# Shaping a minibinder against an adhesin head domain

A histidine, set in a helix between acidic and nonpolar neighbours, marks the site on our target, an auto-transporter adhesin head GIN domain-containing protein from Flavobacteriaceae.

Target sequence: MKIRIKDNSIRLRLTKTDVDDLRNKHVVACRTVISKKKLFQYELRILKDATKISAAFGNGKITLTLSPEIAHVLTETNEITVKGEQNNGSNEKLSLLIEKDLQCLDETEEDQSDMYDNPNSAC

Starting binder, a helical design of 86 residues: GKYFSEKFEEKVERFANFQLNQGKKYFSIRDVIFAFWVYIEPVSEKILEKVKKKVLGGFSNKLDLEKFKEFFKELVEAAAEEKAKQ

Here is the predicted structure of the unmutated complex.
Amino acid sequence: MKIRIKDNSIRLRLTKTDVDDLRNKHVVACRTVISKKKLFQYELRILKDATKISAAFGNGKITLTLSPEIAHVLTETNEITVKGEQNNGSNEKLSLLIEKDLQCLDETEEDQSDMYDNPNSAC
Amino acid sequence: GKYFSEKFEEKVERFANFQLNQGKKYFSIRDVIFAFWVYIEPVSEKILEKVKKKVLGGFSNKLDLEKFKEFFKELVEAAAEEKAKQ
């Protein structure tokens, strides 16, 4: 699973395996070890009591939470993207985007074998 | 029991209505399995086959909203009965 952070925007991109893990385990977790005892973590999870897409941050970890309804769109339909936003405690909003990771026709350095078919785009 | 079923009834109906509002015409057994796993637990094949016979009677696997809710409720009851034997 890939994460893209730009300003008040978080995007997650899910491979076929990530979508299967979300369906079967209700969580997809990733980590990056920066140095000894220093890691950055991010995860996507389904919570039965959630009513929207939301994000939390604590202890070096970003957690995005899906409601069951929105998770079903990702795991059981052909929809590529789900979107949400939340107030961030300032005059701005945090934009949340979760999408299936599409194959790029002109990229050769990344293994794209577990990516979704791209009907309409180059990267 | 009855309290257990009522606790999930509103959530299951909200789940189902969201899918209908997205243009879904009917629910599949896979949709019930997804909902049961998210809200309760993974469904066992034994319990699934028992409830399929009871709710569908060997007819269509296409569920309207009322059959979807009935199927979910019967899965809850059957799972509770199975745990009471243990």

Every structure and binding outcome here is computed, and none is measured. Each trial alters the incumbent, the best design so far. Binder residues go by position, while names such as H72, that histidine, belong to the target.

## The binder's periphery and nonpolar face

Trial 1 makes two replacements, E to D at position 10 and F to A at position 68, neither in steady contact with the target. Is the result a stronger binder, a weaker one, or no different?

Prediction: weaker, with no reliable bound pose. Contacts cannot explain this. The binder's own fold may suffer, since aspartate is a poorer helix former and alanine could leave a cavity.

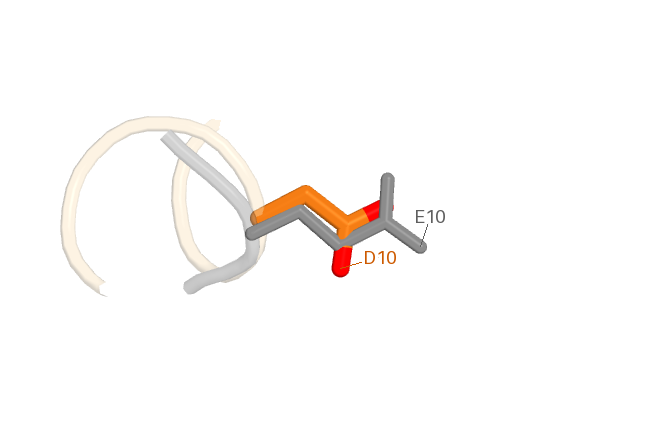
E to D at position 10, with no target residue near enough to draw; in close-ups, old side chains are gray, new ones orange and target residues blue. Only one of the repeated predictions is pictured each time, with dashes for its possible hydrogen bonds; the description keeps to bonds found in a majority of the models.

Trial 2 combines F to D at position 15 with V to T at position 38. The phenylalanine rests on P68, E69 and H72, the valine on H26, I46, K48 and P68. Does the pair reduce binding?

Prediction: yes, greatly, and no convincing complex forms. Both replacements put polar groups into nonpolar packing, a plausible cause, though we cannot divide the blame.

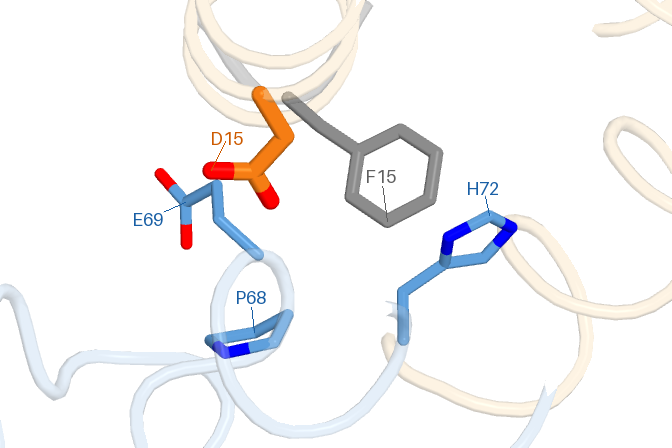
F to D at position 15, laid onto the earlier design's pose, with target P68, E69 and H72.

## Around the target's H72 helix

Trial 3 brings F to Y at position 18, which lies against E69, and Q to L at position 19, which touches H72 and hydrogen-bonds to it. Does the fit improve?

Prediction: yes, binding improves greatly, and this becomes the incumbent. Tyrosine keeps E69 and reaches I70, while leucine covers H72 without the hydrogen bond. Binder position 38 loses touch with K48. Better nonpolar coverage of the target helix may be responsible, but neither replacement can claim sole credit.

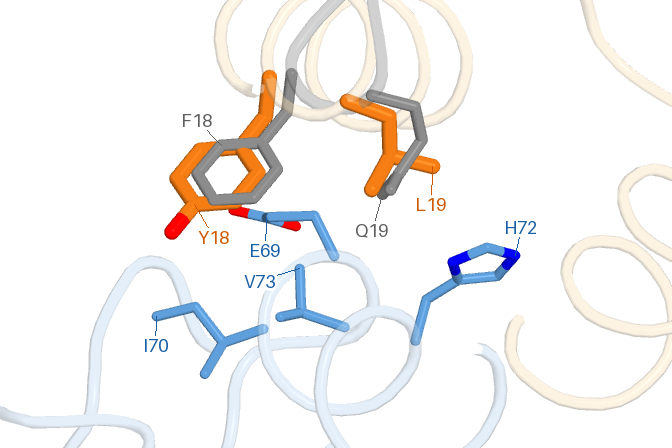
F to Y at position 18 and Q to L at position 19, with target E69, I70, H72 and V73.

Trial 4 is F to K at position 34, where the ring in the binder's second helix meets A71, H72 and E76. Stronger, weaker or unchanged?

Prediction: much weaker, with no dependable pose. Lysine might pair with E76 in principle, but a flexible, charged chain probably cannot replace the ring's broad surface.

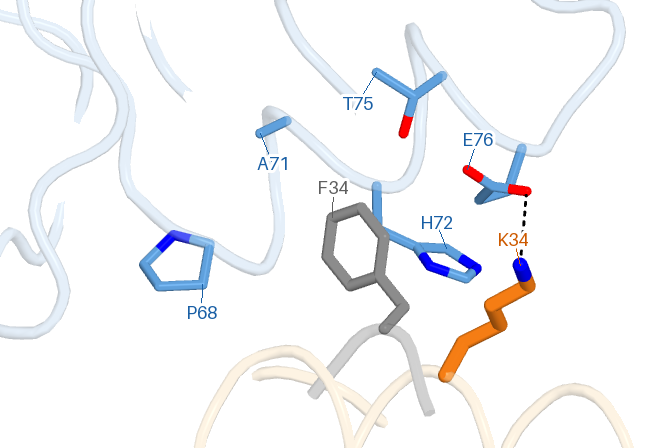
F to K at position 34, with target P68, A71, H72, T75 and E76.

Trial 5 is L to Y at position 19, the leucine lying on H72. Does it reduce binding?

Prediction: yes, it does. Tyrosine still lies on H72 and finds no new partner. The contacts leave the loss unexplained, though the large ring may fit less comfortably.

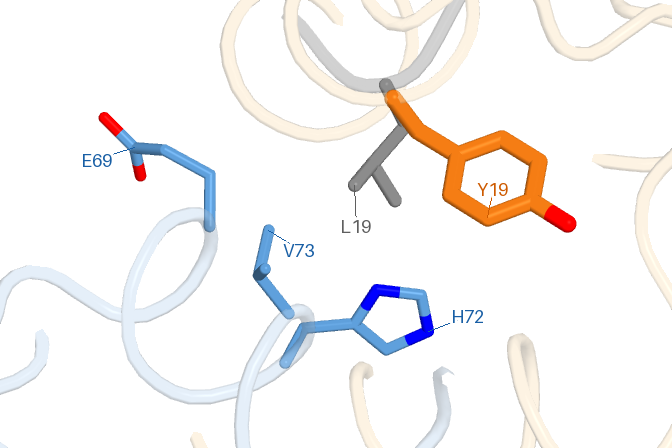
L to Y at position 19, with target E69, H72 and V73.

## The flanking loops

Trial 6 is W to N at position 37, where tryptophan leans on N24 and H26. Does it improve the fit?

Prediction: yes, binding improves, giving a new incumbent. Asparagine only grazes H26, and the neighbouring valine at position 38 regains K48. Perhaps the bulky ring keeps the second helix from settling against the target.

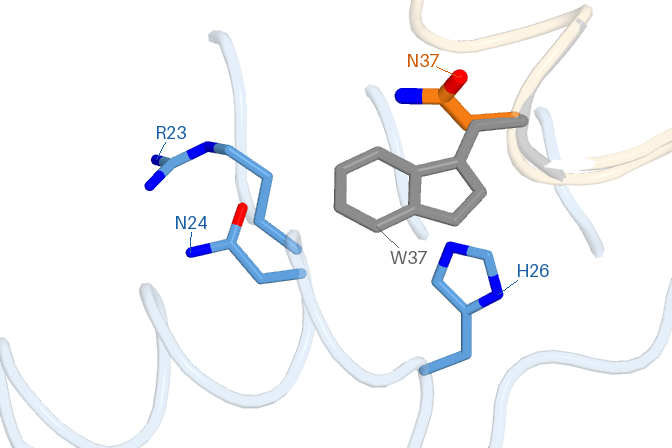
W to N at position 37, with target R23, N24 and H26.

Trial 7 is K to I at position 11, whose lysine forms a salt bridge with D49. Does binding rise, fall or hold?

Prediction: it falls. Isoleucine makes no lasting target contact, and position 38 again loses K48. A short nonpolar side chain seems unable to engage this charged loop.

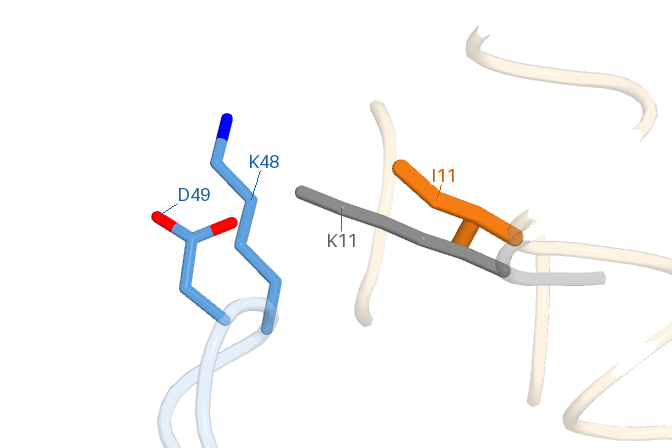
K to I at position 11, with target K48 and D49.

## The polar contact with H72

Trial 8 is D to N at position 31, where aspartate hydrogen-bonds to H72. Does it reduce binding?

Prediction: yes. The hydrogen bond survives, which suggests that the charge matters too. A carboxylate generally accepts a bond from histidine more strongly than an amide does.

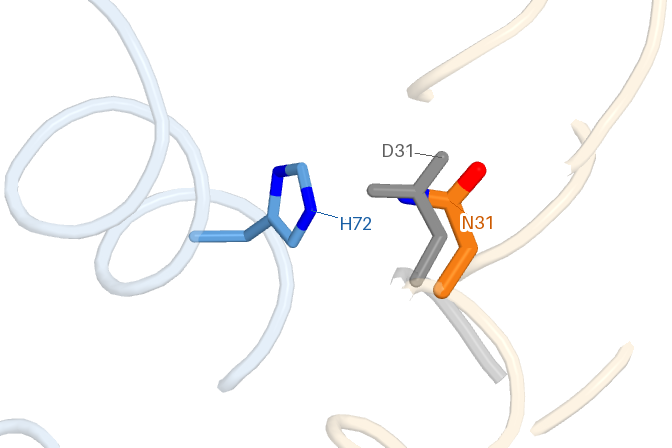
D to N at position 31, with target H72.

Trial 9 revisits that partner of H72 with D to K at position 31. Is the interface better matched?

Prediction: no, binding is far worse, and the pose becomes uncertain. Lysine reverses the charge, adds length and cannot accept a hydrogen bond, all of which probably count against it.

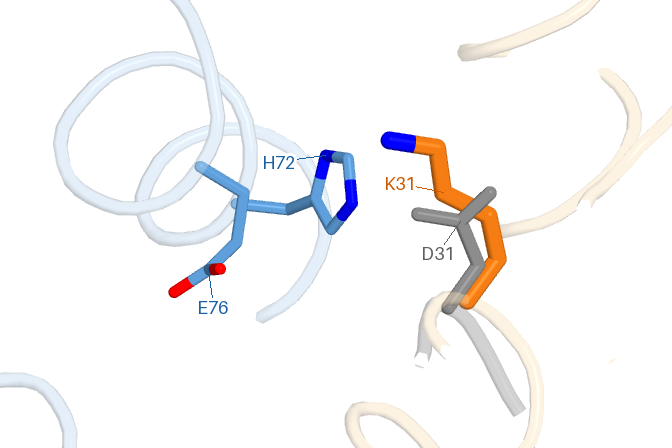
D to K at position 31, with target H72 and E76.

## The patch around P68

Trial 10 is Y to W at position 39, which sits against K48 and P68. Stronger binder, weaker binder or no change?

Prediction: weaker. Tryptophan keeps both contacts and even hydrogen-bonds to the backbone of K48, so the contacts do not account for the loss. An added bond is no guarantee of a gain.

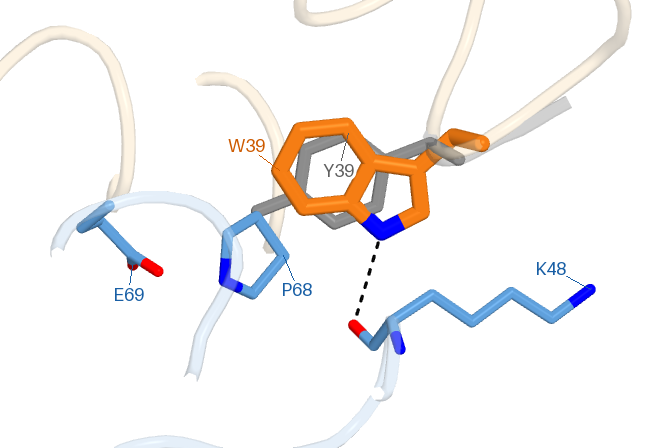
Y to W at position 39, with target K48, P68 and E69.

Trial 11 is F to V at position 15, the ring spanning P68, E69 and H72. Does binding suffer?

Prediction: yes, severely. Valine holds only E69. Elsewhere, binder positions 18, 31 and 34 gain packing against V73, H72 and I46 respectively, without making up the loss. Being nonpolar is apparently insufficient here without the ring's reach.

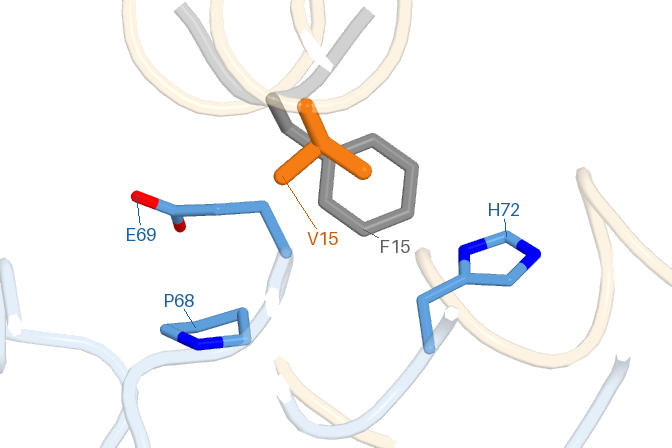
F to V at position 15, with target P68, E69 and H72.

Trial 12 pairs L to F at position 19, on H72, with V to L at position 38, among H26, I46, K48 and P68. Do the surfaces match better?

Prediction: no, binding worsens. Phenylalanine adds E69 and V73 to its H72 contact, while leucine loses only K48. Either larger side chain could be crowding the interface.

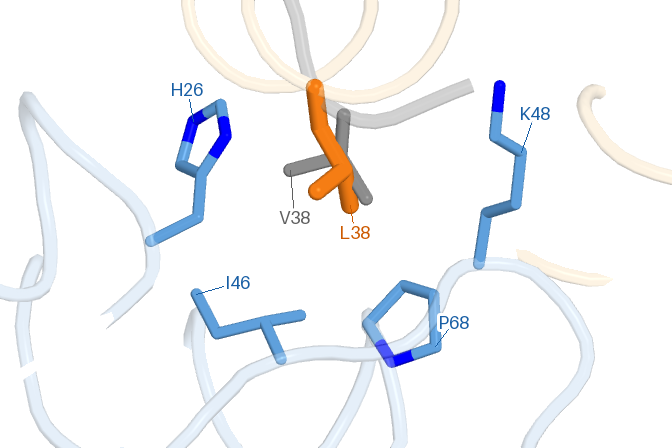
V to L at position 38, with target H26, I46, K48 and P68.

Trial 13 makes a single replacement in that same nook, V to Q at position 38. Is it stronger, weaker or the same?

Prediction: far weaker. Glutamine hydrogen-bonds to H26 and the backbone of R23, and still touches H26, I46 and P68, but loses K48. The new bonds probably fail to repay the burial of a longer, polar side chain.

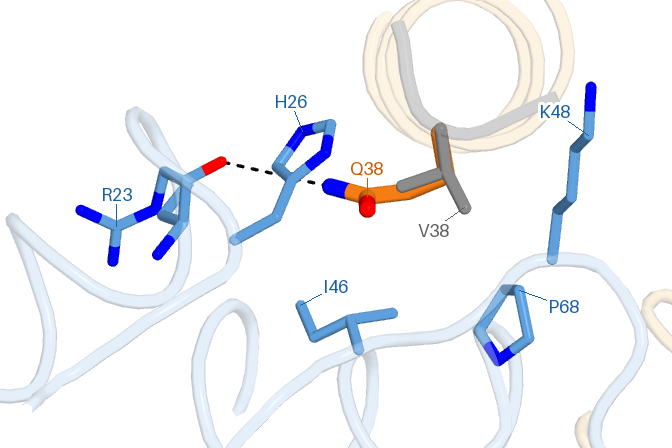
V to Q at position 38, with target R23, H26, I46, K48 and P68.

## The V73 side of the helix

Trial 14 is L to H at position 19, again the leucine on H72. Does it reduce binding?

Prediction: no, binding roughly holds, and the incumbent stays. Histidine touches both E69 and H72. Its smaller ring may fit where those of tyrosine and phenylalanine are awkward.

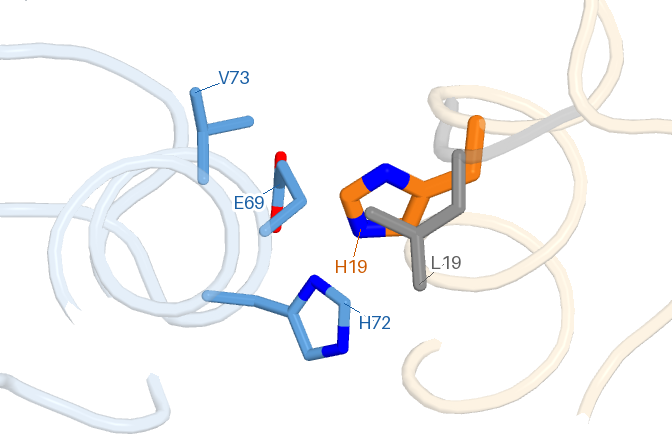
L to H at position 19, with target E69, H72 and V73.

Trial 15 is Q to R at position 22, a first-helix residue with no steady target partner. Does it improve the fit?

Prediction: yes, binding improves, and this is the new incumbent. Arginine lies along V73 and forms a salt bridge with E79. Its long chain and charged tip seem to suit a nonpolar surface with an acid beyond it.

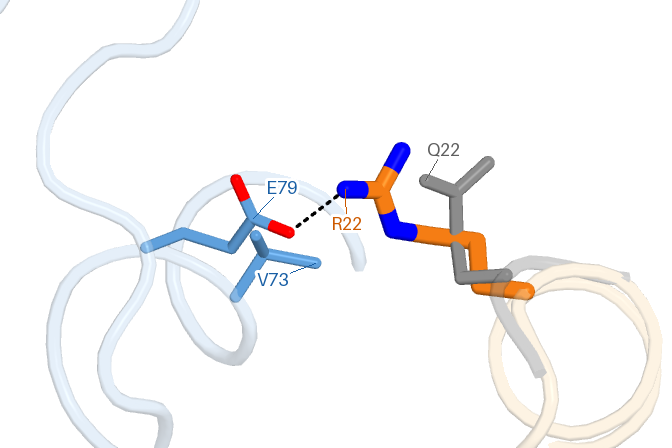
Q to R at position 22, with target V73 and E79.

## The rim and the binder's framework

Trial 16 is I to V at position 29, in the second helix but without regular target contact. Stronger, weaker or unchanged?

Prediction: essentially unchanged, so it is not kept. Valine also stays clear of the target, and the binder presumably tolerates the small trim.

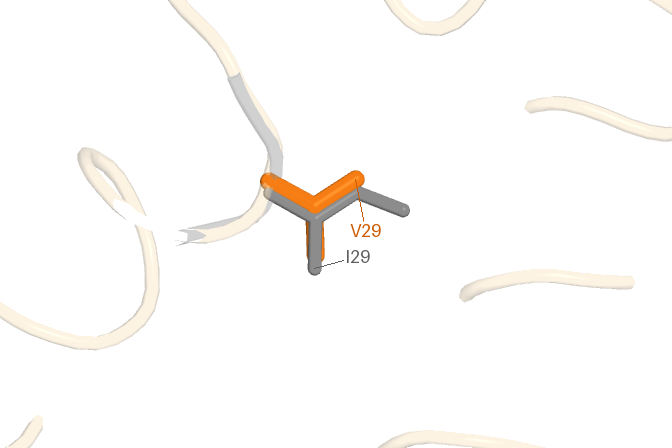
I to V at position 29, with no target residue near enough to draw.

Trial 17 joins F to D at position 8, which has no steady contact, with K to R at position 11, the partner of D49. Is binding reduced?

Prediction: no, it stays about level, and the incumbent remains. Aspartate forms a salt bridge with K48. Arginine touches D49 without the old bridge and brings its positive charge near K48. Gain and loss may cancel.

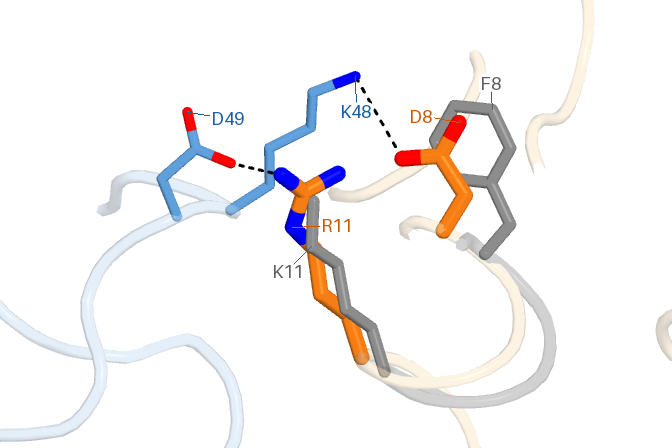
F to D at position 8 and K to R at position 11, with target K48 and D49.

Trial 18 is D to E at position 31, the hydrogen-bond partner of H72. Does it make a better match?

Prediction: no, binding worsens. Glutamate merely brushes H72, and position 38 loses K48. Together with the asparagine and lysine results, this suggests a need for both negative charge and short reach.

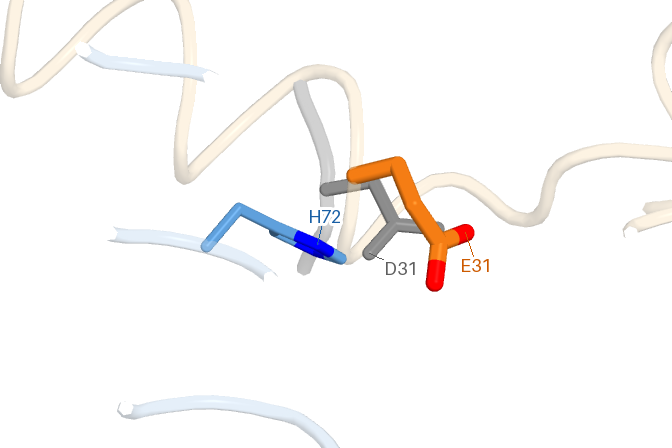
D to E at position 31, with target H72.

Trial 19 is A to S at position 79, in the binder's fourth helix and off the interface. Does binding rise, fall or hold?

Prediction: it holds, and the replacement is not adopted. Serine likewise has no steady target contact, so the mild change probably goes unfelt.

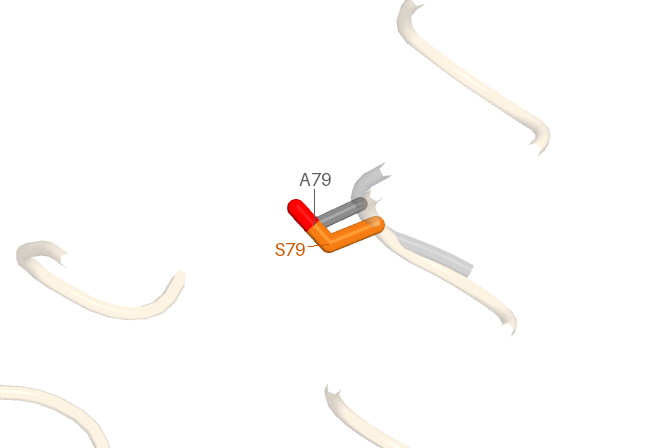
A to S at position 79, with no target residue near enough to draw.

## What the target asks of a binder

The best design comes from trial 15 and carries F to Y at position 18, Q to L at position 19, Q to R at position 22 and W to N at position 37. It is predicted to bind far better than the start, with a confidently modelled interface.

Final binder: GKYFSEKFEEKVERFANYLLNRGKKYFSIRDVIFAFNVYIEPVSEKILEKVKKKVLGGFSNKLDLEKFKEFFKELVEAAAEEKAKQ

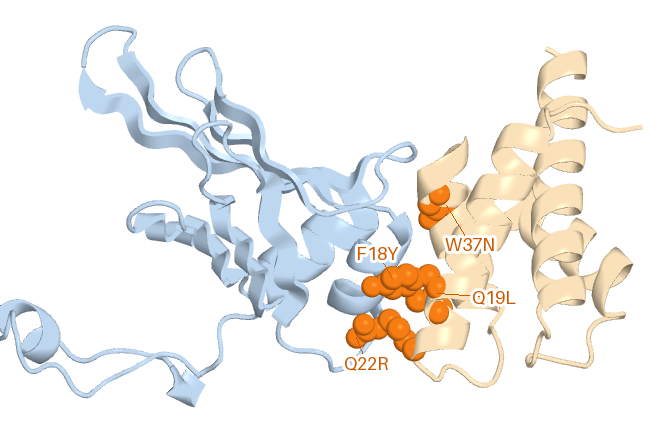
The whole final complex, with the target pale blue, the binder pale orange and side chains that differ from the start as orange spheres.

The predictions favor two binder helices gripping the target from P68 to E76. Phenylalanines at positions 15 and 34 supply broad packing around H72, and a short acid at position 31 hydrogen-bonds to it. Tyrosine at position 18 rests on E69, and leucine or histidine at position 19 covers H72. Near P68 and K48, compact valine is favored at position 38 and tyrosine at position 39, with asparagine preferred to tryptophan at position 37.

Positive side chains line the edges: lysine at position 11 meets D49, and arginine at position 22 meets E79. Arginines at positions 14 and 30 pair with E69 and E76, though no trial tests them.

The predictions argue against shrinking or charging the central rings, altering the aspartate, or adding bulk or polarity at position 38. They also caution against large rings at position 19, and against assuming that residues off the interface are free to change. Extra hydrogen bonds appear to be a poor trade for a snug fit.